Substitutions in a minibinder against a Streptomyces family 4 glycosyltransferase

The starting design was an 83-residue minibinder of three helices, modelled against a glycosyltransferase family 4 protein from an unclassified Streptomyces.

Target sequence: MVTLNGSTVAKGADVLAQVADRMLETRFLMVRAAGHTPDGPLPPNVVVADRTDPRYVYAQTRVLLMPSTTESYGRAGVEAMLSGIPVLAAPLPGIREALGTAATYILREDTDRWVAELHRLSGPAAYGAASAGSRAHAEALDYAQNIREFEAMCRRLCSPTALTPRACHFR

Starting binder sequence: PSAADQRRRDRLLDNIRKAYRAYMKKKQKIAKNGLEGDGDAQAELDSLRQNAISAFKAAIAHYEKIGQTDKADFFKTILAKLQ

Predicted starting complex, target first:
């Protein structure tokens, strides 16, 4: 399915509804916060599900949409990319910083481009390339973060006040 | 699928889009205006629902005829929610 992780206009419910209306043969998944009524009417091909274990959501996701109006960091996009899921996103600074060149950036109002990219990704070769690029990007970020955390721990252990093994046990 | 099959698919999908939009627009208007108990509003909503049901049934029949059972089965899940 093509997935939106959110049910508000701020998360892109309006964009999902417009795209899904143009693609009635395609299944769309909207994941909502429990008790939230999705903003605006939805086309019949949008399945609404309550928030659940992210692994379960990604197992059902072929492409992730991030047509948000606000986003501090593209954590959901990076998590999806670890599973080899292509991401189509609004060109927000935080999302661009997280996803770099691995995501496809589309203006929220450019419904024709959202539809065209989803059709392109229905092709096995295009999907395979996007999936490989997503996984490679996310794995590179995860490796870099692990290195930074390890180096920070080493600096703490090597300081004069942290030379004792006991200092490591209590952090 | 043939060109004739593709033209029929496009017409059937357009009929679904129009019928379902009309149904959902009326449903939302009823909720917004507190008209759930209004008999005339509910009768119109039911007529729009039946039009959407008919549009989905026609598309399902087409998909079954051309052997696209996955799409027929998907639309049957949507149809069940309308009935």
């Amino acid at each position: 399915m093509v997935t939106l992780n959110g049910s508000t206009v701020a998360k892109g419910a309006d964009v999902l509804a417009q795209v899904a209306d143009r693609m009635l043969e395609t299944r769309f998944l909207m994941v909502r916060a429990a008790g939230h009524t999705p903003d605006g009417p939805l086309p019949p091909n949008v399945v609404v599900a309550d928030r659940t274990d992210p692994r379960y959501v990604y197992a059902q996701t072929r492409v992730l949409l991030m047509p948000s109006t606000t986003e501090s960091y593209g954590r959901a996009g990076v998590e999806a990319m670890l599973s080899g899921i292509p991401v189509l996103a609004a060109p927000l600074p935080g999302i661009r910083e997280a996803l770099g060149t691995a995501a496809t950036y589309i203006l929220r109002e450019d419904t024709d481009r959202w539809v065209a990219e989803l059709h392109r990704l229905s092709g096995p070769a295009a999907y395979g390339a996007a999936s490989a690029g997503s996984r490679a990007h996310a794995e590179a970020l995860d490796y870099a973060q692990n290195i930074r955390e390890f180096e920070a721990m080493c600096r703490r252990l090597c300081s004069p006040t942290a030379l004792t093994p006991r200092a490591c046990h209590f952090r | 699928p043939s060109a004739a099959d593709q033209r029929r698919r496009d017409r059937l999908l357009d009929n679904i889009r129009k019928a379902y939009r009309a149904y959902m627009k009326k449903k939302q208007k009823i909720a917004k205006n507190g008209l759930e108990g209004d008999g005339d509003a509910q009768a119109e909503l039911d007529s729009l629902r039946q039009n959407a049901i008919s549009a989905f049934k026609a598309a399902i029949a087409h998909y079954e005829k051309i052997g696209q059972t996955d799409k027929a089965d998907f639309f049957k899940t949507i149809l069940a929610k309308l009935q």

All structures were computed, and every change in binding reflects a prediction about the interface rather than a measurement.

The binder sat across two stretches of the target, one running from Asp21 near the end of a helix into a loop as far as Arg27, the other a loop from Pro41 to Asn45. Target Asp21 formed salt bridges with binder Arg17 and Arg21, while target Leu24 lay among binder Leu13, Ile16, Arg17 and Phe75. Target Glu25 was met by binder Arg9, Leu13, Tyr63 and Lys71. The prolines of the second stretch rested against binder Tyr20, Gln28, Phe56 and Ile78, and binder Phe74 reached target Arg27 and Asn45. Each variant was made from, and compared with, the best design so far, called the template. All substitutions were in the binder.

1. Arg17 to Asn and Tyr20 to Met were made together in helix 1. Arg17 had bonded to the side chain and backbone of target Asp21 and leaned on Leu24, while Tyr20 had covered target Pro43 and Pro44. Against the target, this form was predicted to perform far worse than the template. The variant could not be placed reliably, so its contacts were unknown. Losing a salt bridge, losing a ring against the prolines, or both could have been responsible.

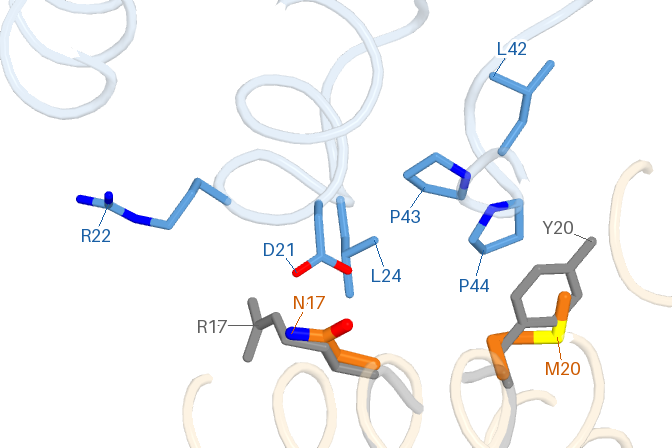
Arg17 to Asn and Tyr20 to Met, overlaid on the template's pose, with old side chains in gray, new ones in orange and target Asp21, Arg22, Leu24 and Leu42 to Pro44 in blue. Dashes in these pictures mark polar contacts in a single prediction; only those that persist from model to model count as bonds in the text.

2. Asp70 to Ala removed a carboxylate from helix 3 that had only grazed target Arg27. The substitution greatly reduced predicted affinity, and no dependable binding position emerged. So slight a contact did not explain so large a loss, although attraction between the acid and the arginine may have contributed.

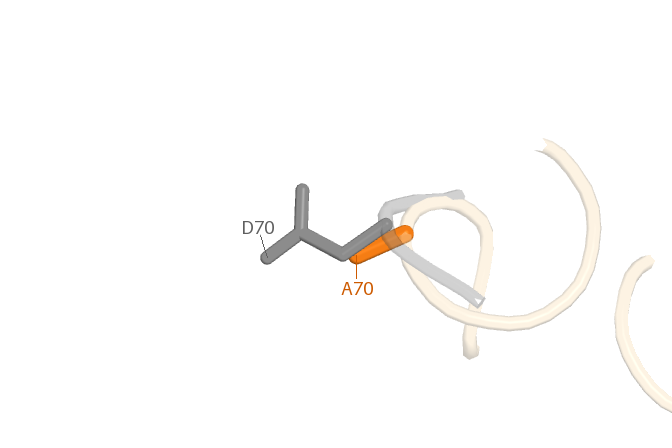
Asp70 to Ala, with no target residue near enough to be drawn.

3. Phe74 to Leu and Phe75 to Tyr changed neighbouring rings in helix 3. The first had lain against target Arg27 and Asn45, the second against target Leu24. The variant was expected to bind much more weakly than the template, and its placement was uncertain. Leucine lacks a flat face to lay against arginine, and a hydroxyl may have been unwelcome beside target Leu24, but the two effects could not be separated.

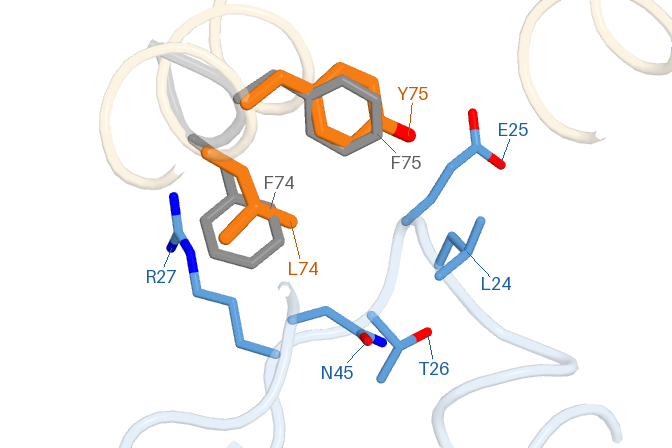
Phe74 to Leu and Phe75 to Tyr, overlaid on the template's pose, with target Leu24 to Arg27 and Asn45.

4. Tyr20 to Thr put a small, branched side chain in place of the helix 1 ring that had covered target Pro43 and Pro44. Owing to this substitution, the modelled complex weakened sharply and had no well-defined arrangement. Aromatic faces pack well against proline rings, and threonine, although it kept a hydroxyl, was probably too short to supply that surface.

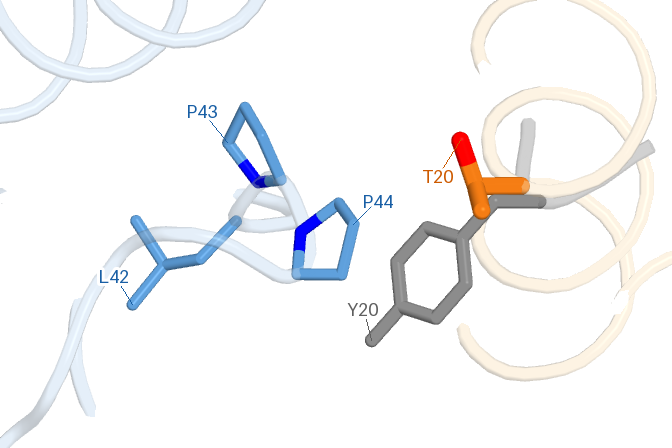
Tyr20 to Thr beside target Leu42, Pro43 and Pro44.

5. Gln28 to Leu in helix 1 was paired with Tyr63 to Phe in helix 2. Gln28 had touched target Pro41, and Tyr63 had rested on target Glu25 and hydrogen-bonded to it. The pair was evaluated for its effect on binding, and the prediction was strongly unfavorable. No trustworthy structure resulted. Phenylalanine cannot make the tyrosine's hydrogen bond, which offered a plausible cause, though neither change was tried alone.

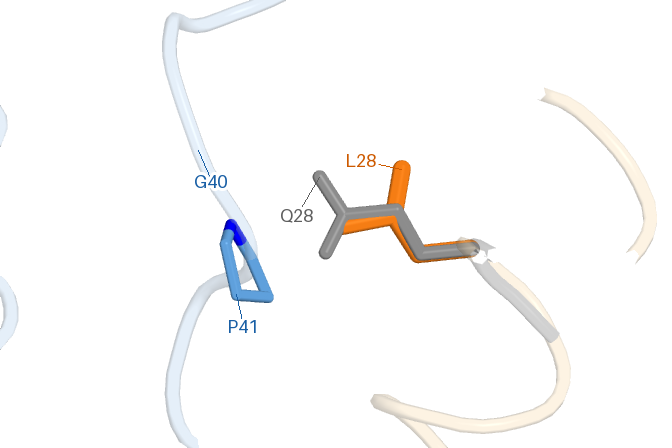
Gln28 to Leu, overlaid on the template's pose, with target Gly40 and Pro41.

6. Ile16 to Val trimmed one carbon from a helix 1 side chain that had pressed against target Leu24. The valine form performed far worse than the template in the prediction, and where it sat was unresolved. The nonpolar cluster around that leucine presumably needed a close fit, so that even a conservative shortening was costly.

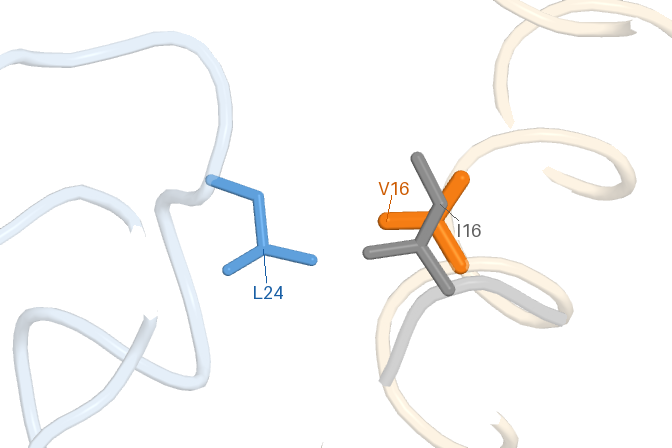
Ile16 to Val beside target Leu24.

7. Arg9 to Lys exchanged one positive residue for another in helix 1, where the arginine had lain along target Glu25 in a salt bridge. The substitution reduced predicted affinity for the target. Lys9 kept both the packing and the salt bridge, so the kinds of contact did not account for the loss. Arginine's broad guanidinium group may have engaged the carboxylate better than lysine's amine.

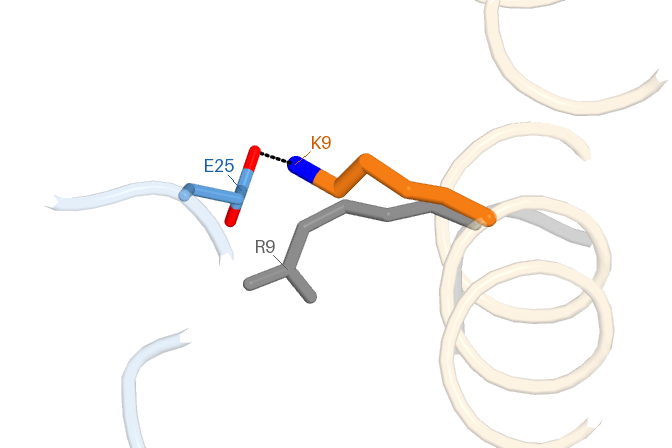
Arg9 to Lys beside target Glu25.

8. Arg9 to Tyr and Met24 to Ile both fell in helix 1. Arg9 had paired with target Glu25, whereas binder Met24 had only brushed target Pro41. Much weaker binding than the template's was expected of this variant, which found no convincing seat on the target. Removing the charge facing Glu25 was a likely cause, but the isoleucine could have contributed.

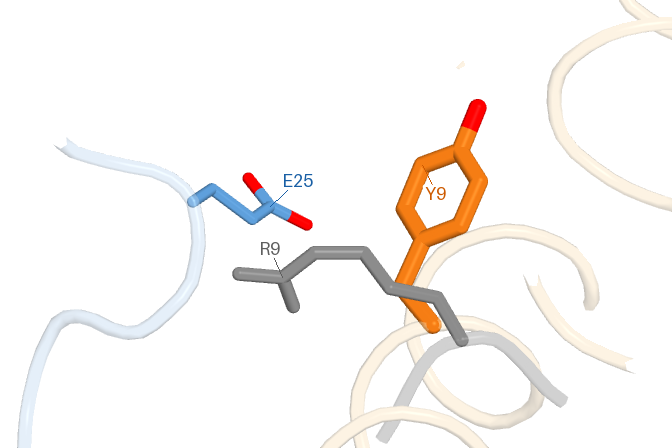
Arg9 to Tyr beside target Glu25.

9. Phe56 to Ile replaced the helix 2 ring that had met target Pro44. With this substitution, the computed complex weakened greatly, leaving no reliable contacts to inspect. Since isoleucine is also hydrophobic, the position probably depended on the reach or flat shape of the ring.

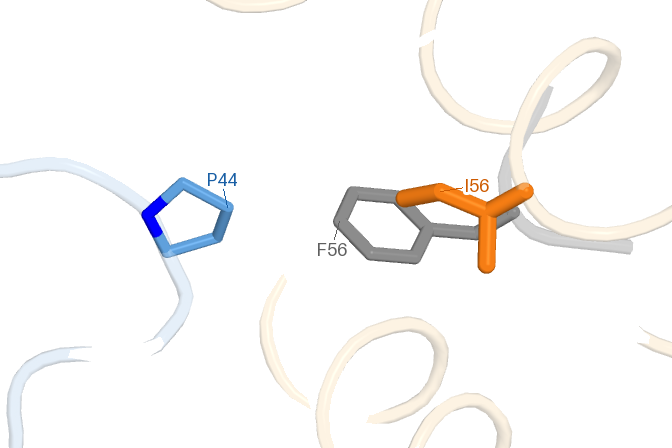
Phe56 to Ile beside target Pro44.

10. Phe74 to Tyr and Lys81 to Glu were combined in helix 3. Phe74 had contacted target Arg27 and Asn45, and Lys81 had made no lasting contact with the target. When the pair was evaluated for binding, the computed verdict was favorable, and this variant became the template. Tyr74 lay against Arg27 but no longer Asn45, and Glu81 remained unengaged. A ring with a polar tip may have suited the arginine, or the charge reversal may have acted at a distance; neither was isolated.

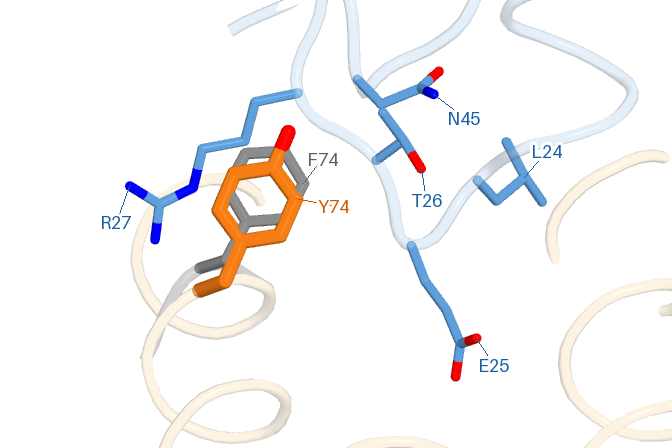
Phe74 to Tyr with target Leu24 to Arg27 and Asn45.

11. Arg9 to Asn and Tyr20 to Phe altered the helix 1 residues that had bridged to target Glu25 and covered target Pro43 and Pro44. Against the target, this form was predicted to fare far worse than the template, and it could not be positioned with confidence. Short, neutral asparagine could not keep the salt bridge, which may have been enough, although the missing hydroxyl at position 20 might also have mattered.

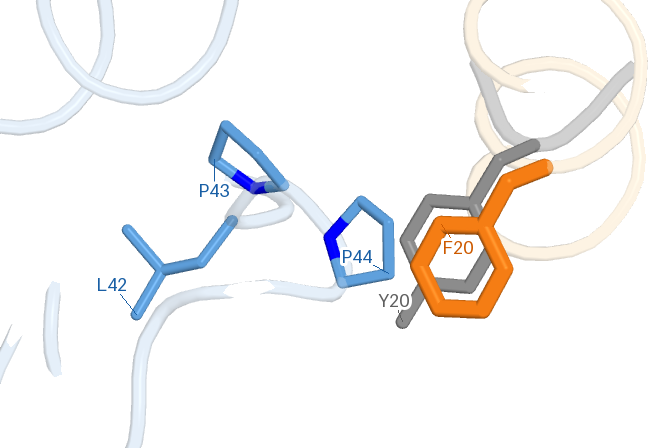
Tyr20 to Phe beside target Leu42, Pro43 and Pro44.

12. Lys71 to Leu removed a charge from helix 3, where the lysine had both flanked target Glu25 and formed a salt bridge with it. The substitution was about neutral for predicted affinity, and the template was unchanged. Leu71 still lay against Glu25 without the salt bridge. This suggested that the position served mainly through its hydrocarbon surface.

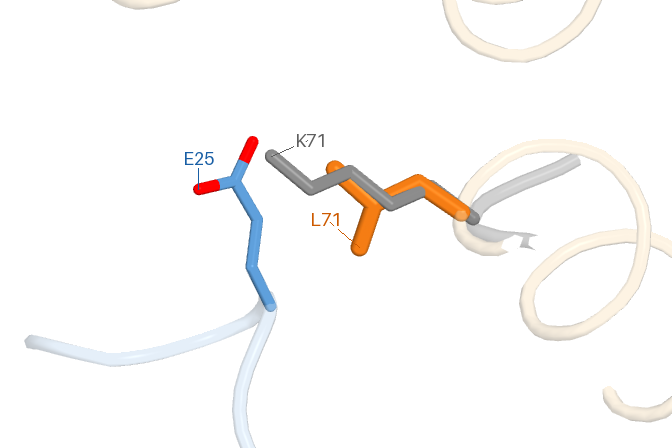
Lys71 to Leu beside target Glu25.

13. Tyr20 to Phe, Gln28 to Glu, Tyr63 to His and Phe75 to Asp spanned all three helices. On the target, Tyr20 had met Pro43 and Pro44, and the others had met Pro41, Glu25 and Leu24, respectively. The variant was expected to bind far more weakly than the template, and it yielded no credible arrangement. A carboxylate in the nonpolar cluster around Leu24 seemed especially unsuitable, but any of the four changes could have contributed.

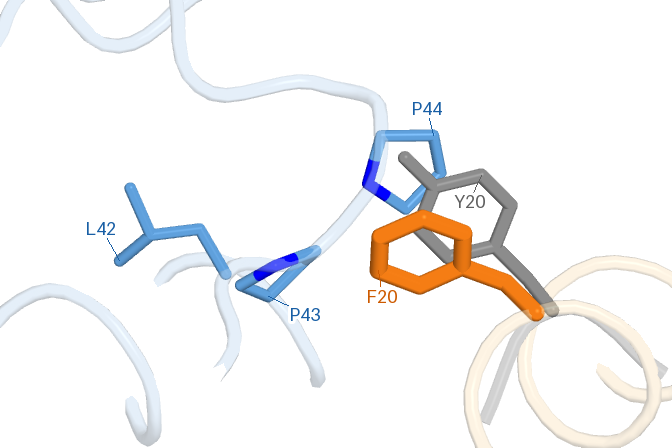
Tyr20 to Phe, overlaid on the template's pose, with target Leu42, Pro43 and Pro44.

14. Tyr20 to Trp enlarged the helix 1 ring lying over target Pro43 and Pro44. Owing to this substitution, the modelled complex strengthened, and Trp20 was carried forward. It kept contact with the prolines and added a hydrogen bond to the backbone of target Leu42. The indole probably suited this loop by offering both a broad face and an NH donor, a combination that threonine, methionine and phenylalanine lack.

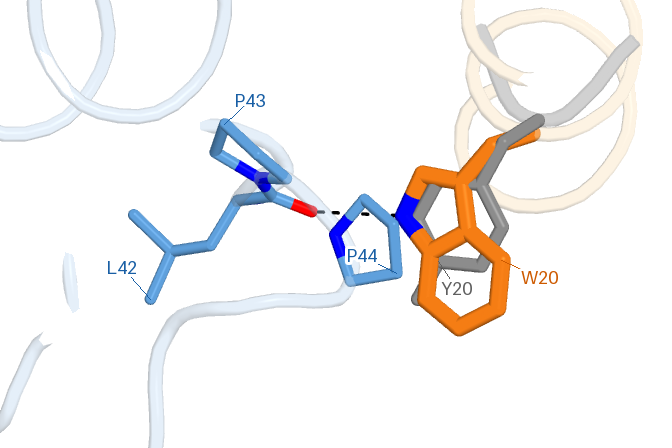
Tyr20 to Trp beside target Leu42, Pro43 and Pro44.

15. Arg21 to Lys changed a helix 1 residue that had formed a salt bridge with target Asp21. Its effect on binding was evaluated, and the prediction was neutral, so the template kept its arginine. Lys21 preserved the salt bridge. Unlike position 9, this site apparently accepted either positive side chain.

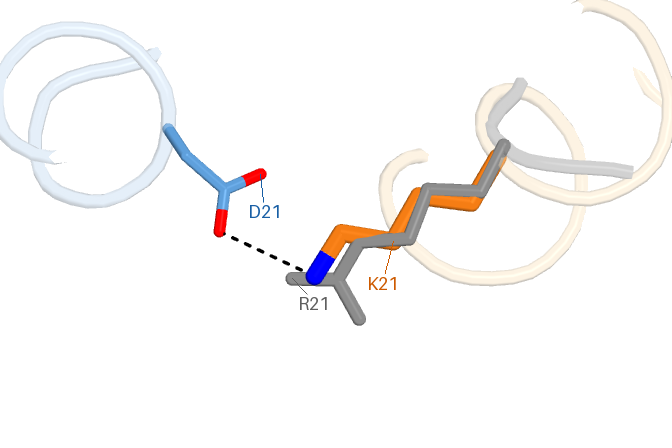
Binder Arg21 to Lys beside target Asp21.

16. Lys26 to Leu altered a helix 1 position that had no persistent contact with the target. The leucine form was predicted to perform on a par with the template and was not retained. Leu26 did not engage the target either, which probably explained the indifference.

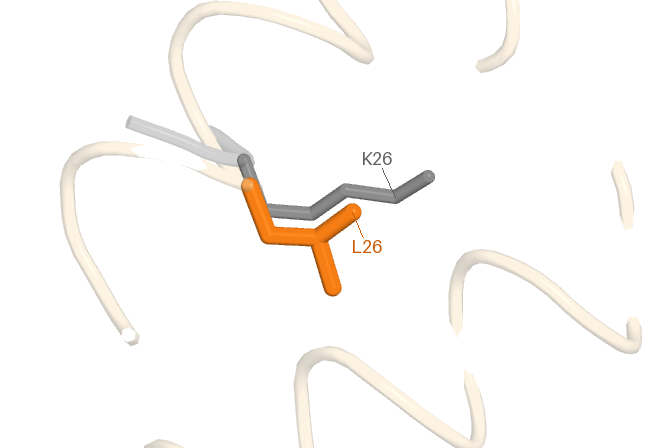
Lys26 to Leu, with no target residue near enough to be drawn.

17. Arg21 to Lys and Gln28 to Ile in helix 1 joined Ala52 to Val in helix 2 and Lys71 to Leu in helix 3. Arg21 and Lys71 had paired with target Asp21 and Glu25, Gln28 had touched target Pro41, and Ala52 had no regular partner on the target. Together the substitutions enhanced predicted affinity, and all four entered the template. Ile28 lay on Pro41 and Leu71 on Glu25, while Lys21 and Val52 held no consistent contact. The changes at 21 and 71 had each been neutral alone, so the gain may have come from a more hydrophobic partner for Pro41, from Val52 acting within the binder, or from the combination.

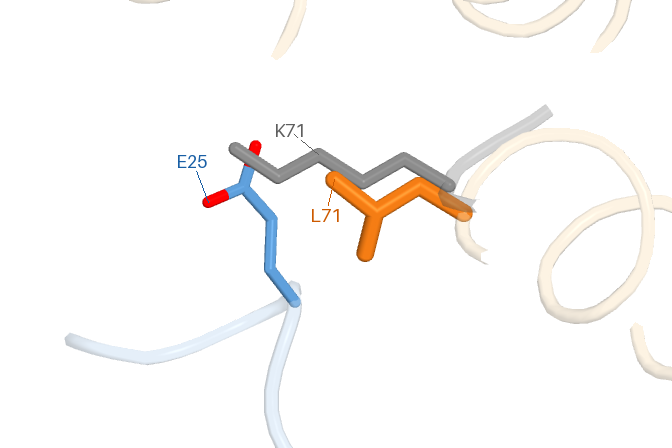
Lys71 to Leu beside target Glu25.

18. Arg9 to Met, Arg17 to Met and Trp20 to Phe in helix 1 accompanied Tyr74 to Phe in helix 3. Arg9 had paired with target Glu25, and Arg17 had hydrogen-bonded to the backbone of target Asp21 and Arg22 while touching Leu24. Trp20 had engaged target Leu42, Pro43 and Pro44, and Tyr74 had rested on target Arg27. Binding was expected to be far weaker than the template's, and no clear placement was found. All four changes removed polar groups, so the lost salt bridge and hydrogen bonds were a likely cause, though their shares were unknown.

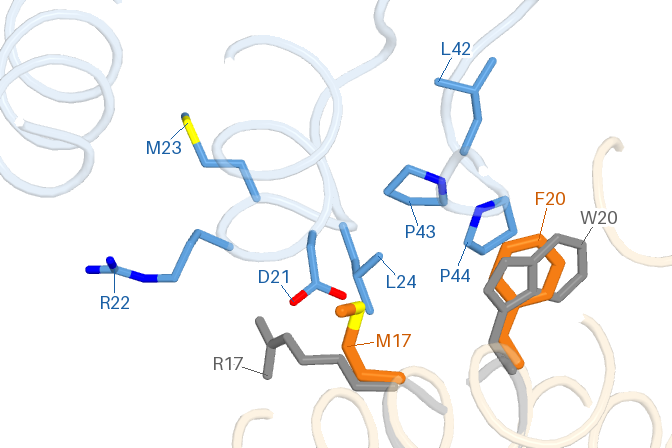
Arg17 to Met and Trp20 to Phe, overlaid on the template's pose, with target Asp21 to Leu24 and Leu42 to Pro44.

The best design was variant 17, which carried Trp20, Lys21, Ile28, Val52, Leu71, Tyr74 and Glu81. It was predicted to bind far better than the starting design, and its interface was modelled with confidence.

Final binder sequence: PSAADQRRRDRLLDNIRKAWKAYMKKKIKIAKNGLEGDGDAQAELDSLRQNVISAFKAAIAHYEKIGQTDLADYFKTILAELQ

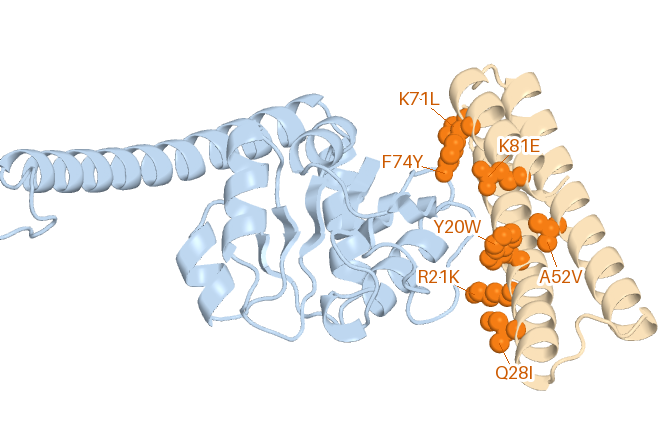
The whole final complex, with the target in pale blue, the binder in pale orange and the side chains that differ from the start as orange spheres.

Along the target's proline-rich loop, the predictions favored aromatic binder residues: Trp at 20, which covered Pro43 and Pro44 and bonded to the Leu42 backbone, and Phe at 56. Binder Ile28 and Ile78 completed that surface, though neither was tested alone. Around target Leu24, they favored a close nonpolar fit, with Ile at 16 alongside binder Leu13 and Phe75.

For target Glu25, the preferred binder partners were Arg at 9 and, on less direct evidence, Tyr at 63, while position 71 accepted Lys or Leu. The best design also kept Arg17 against the target backbone at Asp21 and Arg22, and Tyr74 against target Arg27, although these positions were only changed in combination. The predictions argued against shrinking binder residues 16, 20 or 56, stripping the polar groups from 9, 17 or 63, placing polar side chains at 75, and assuming that a residue with as little contact as Asp70 was free to change.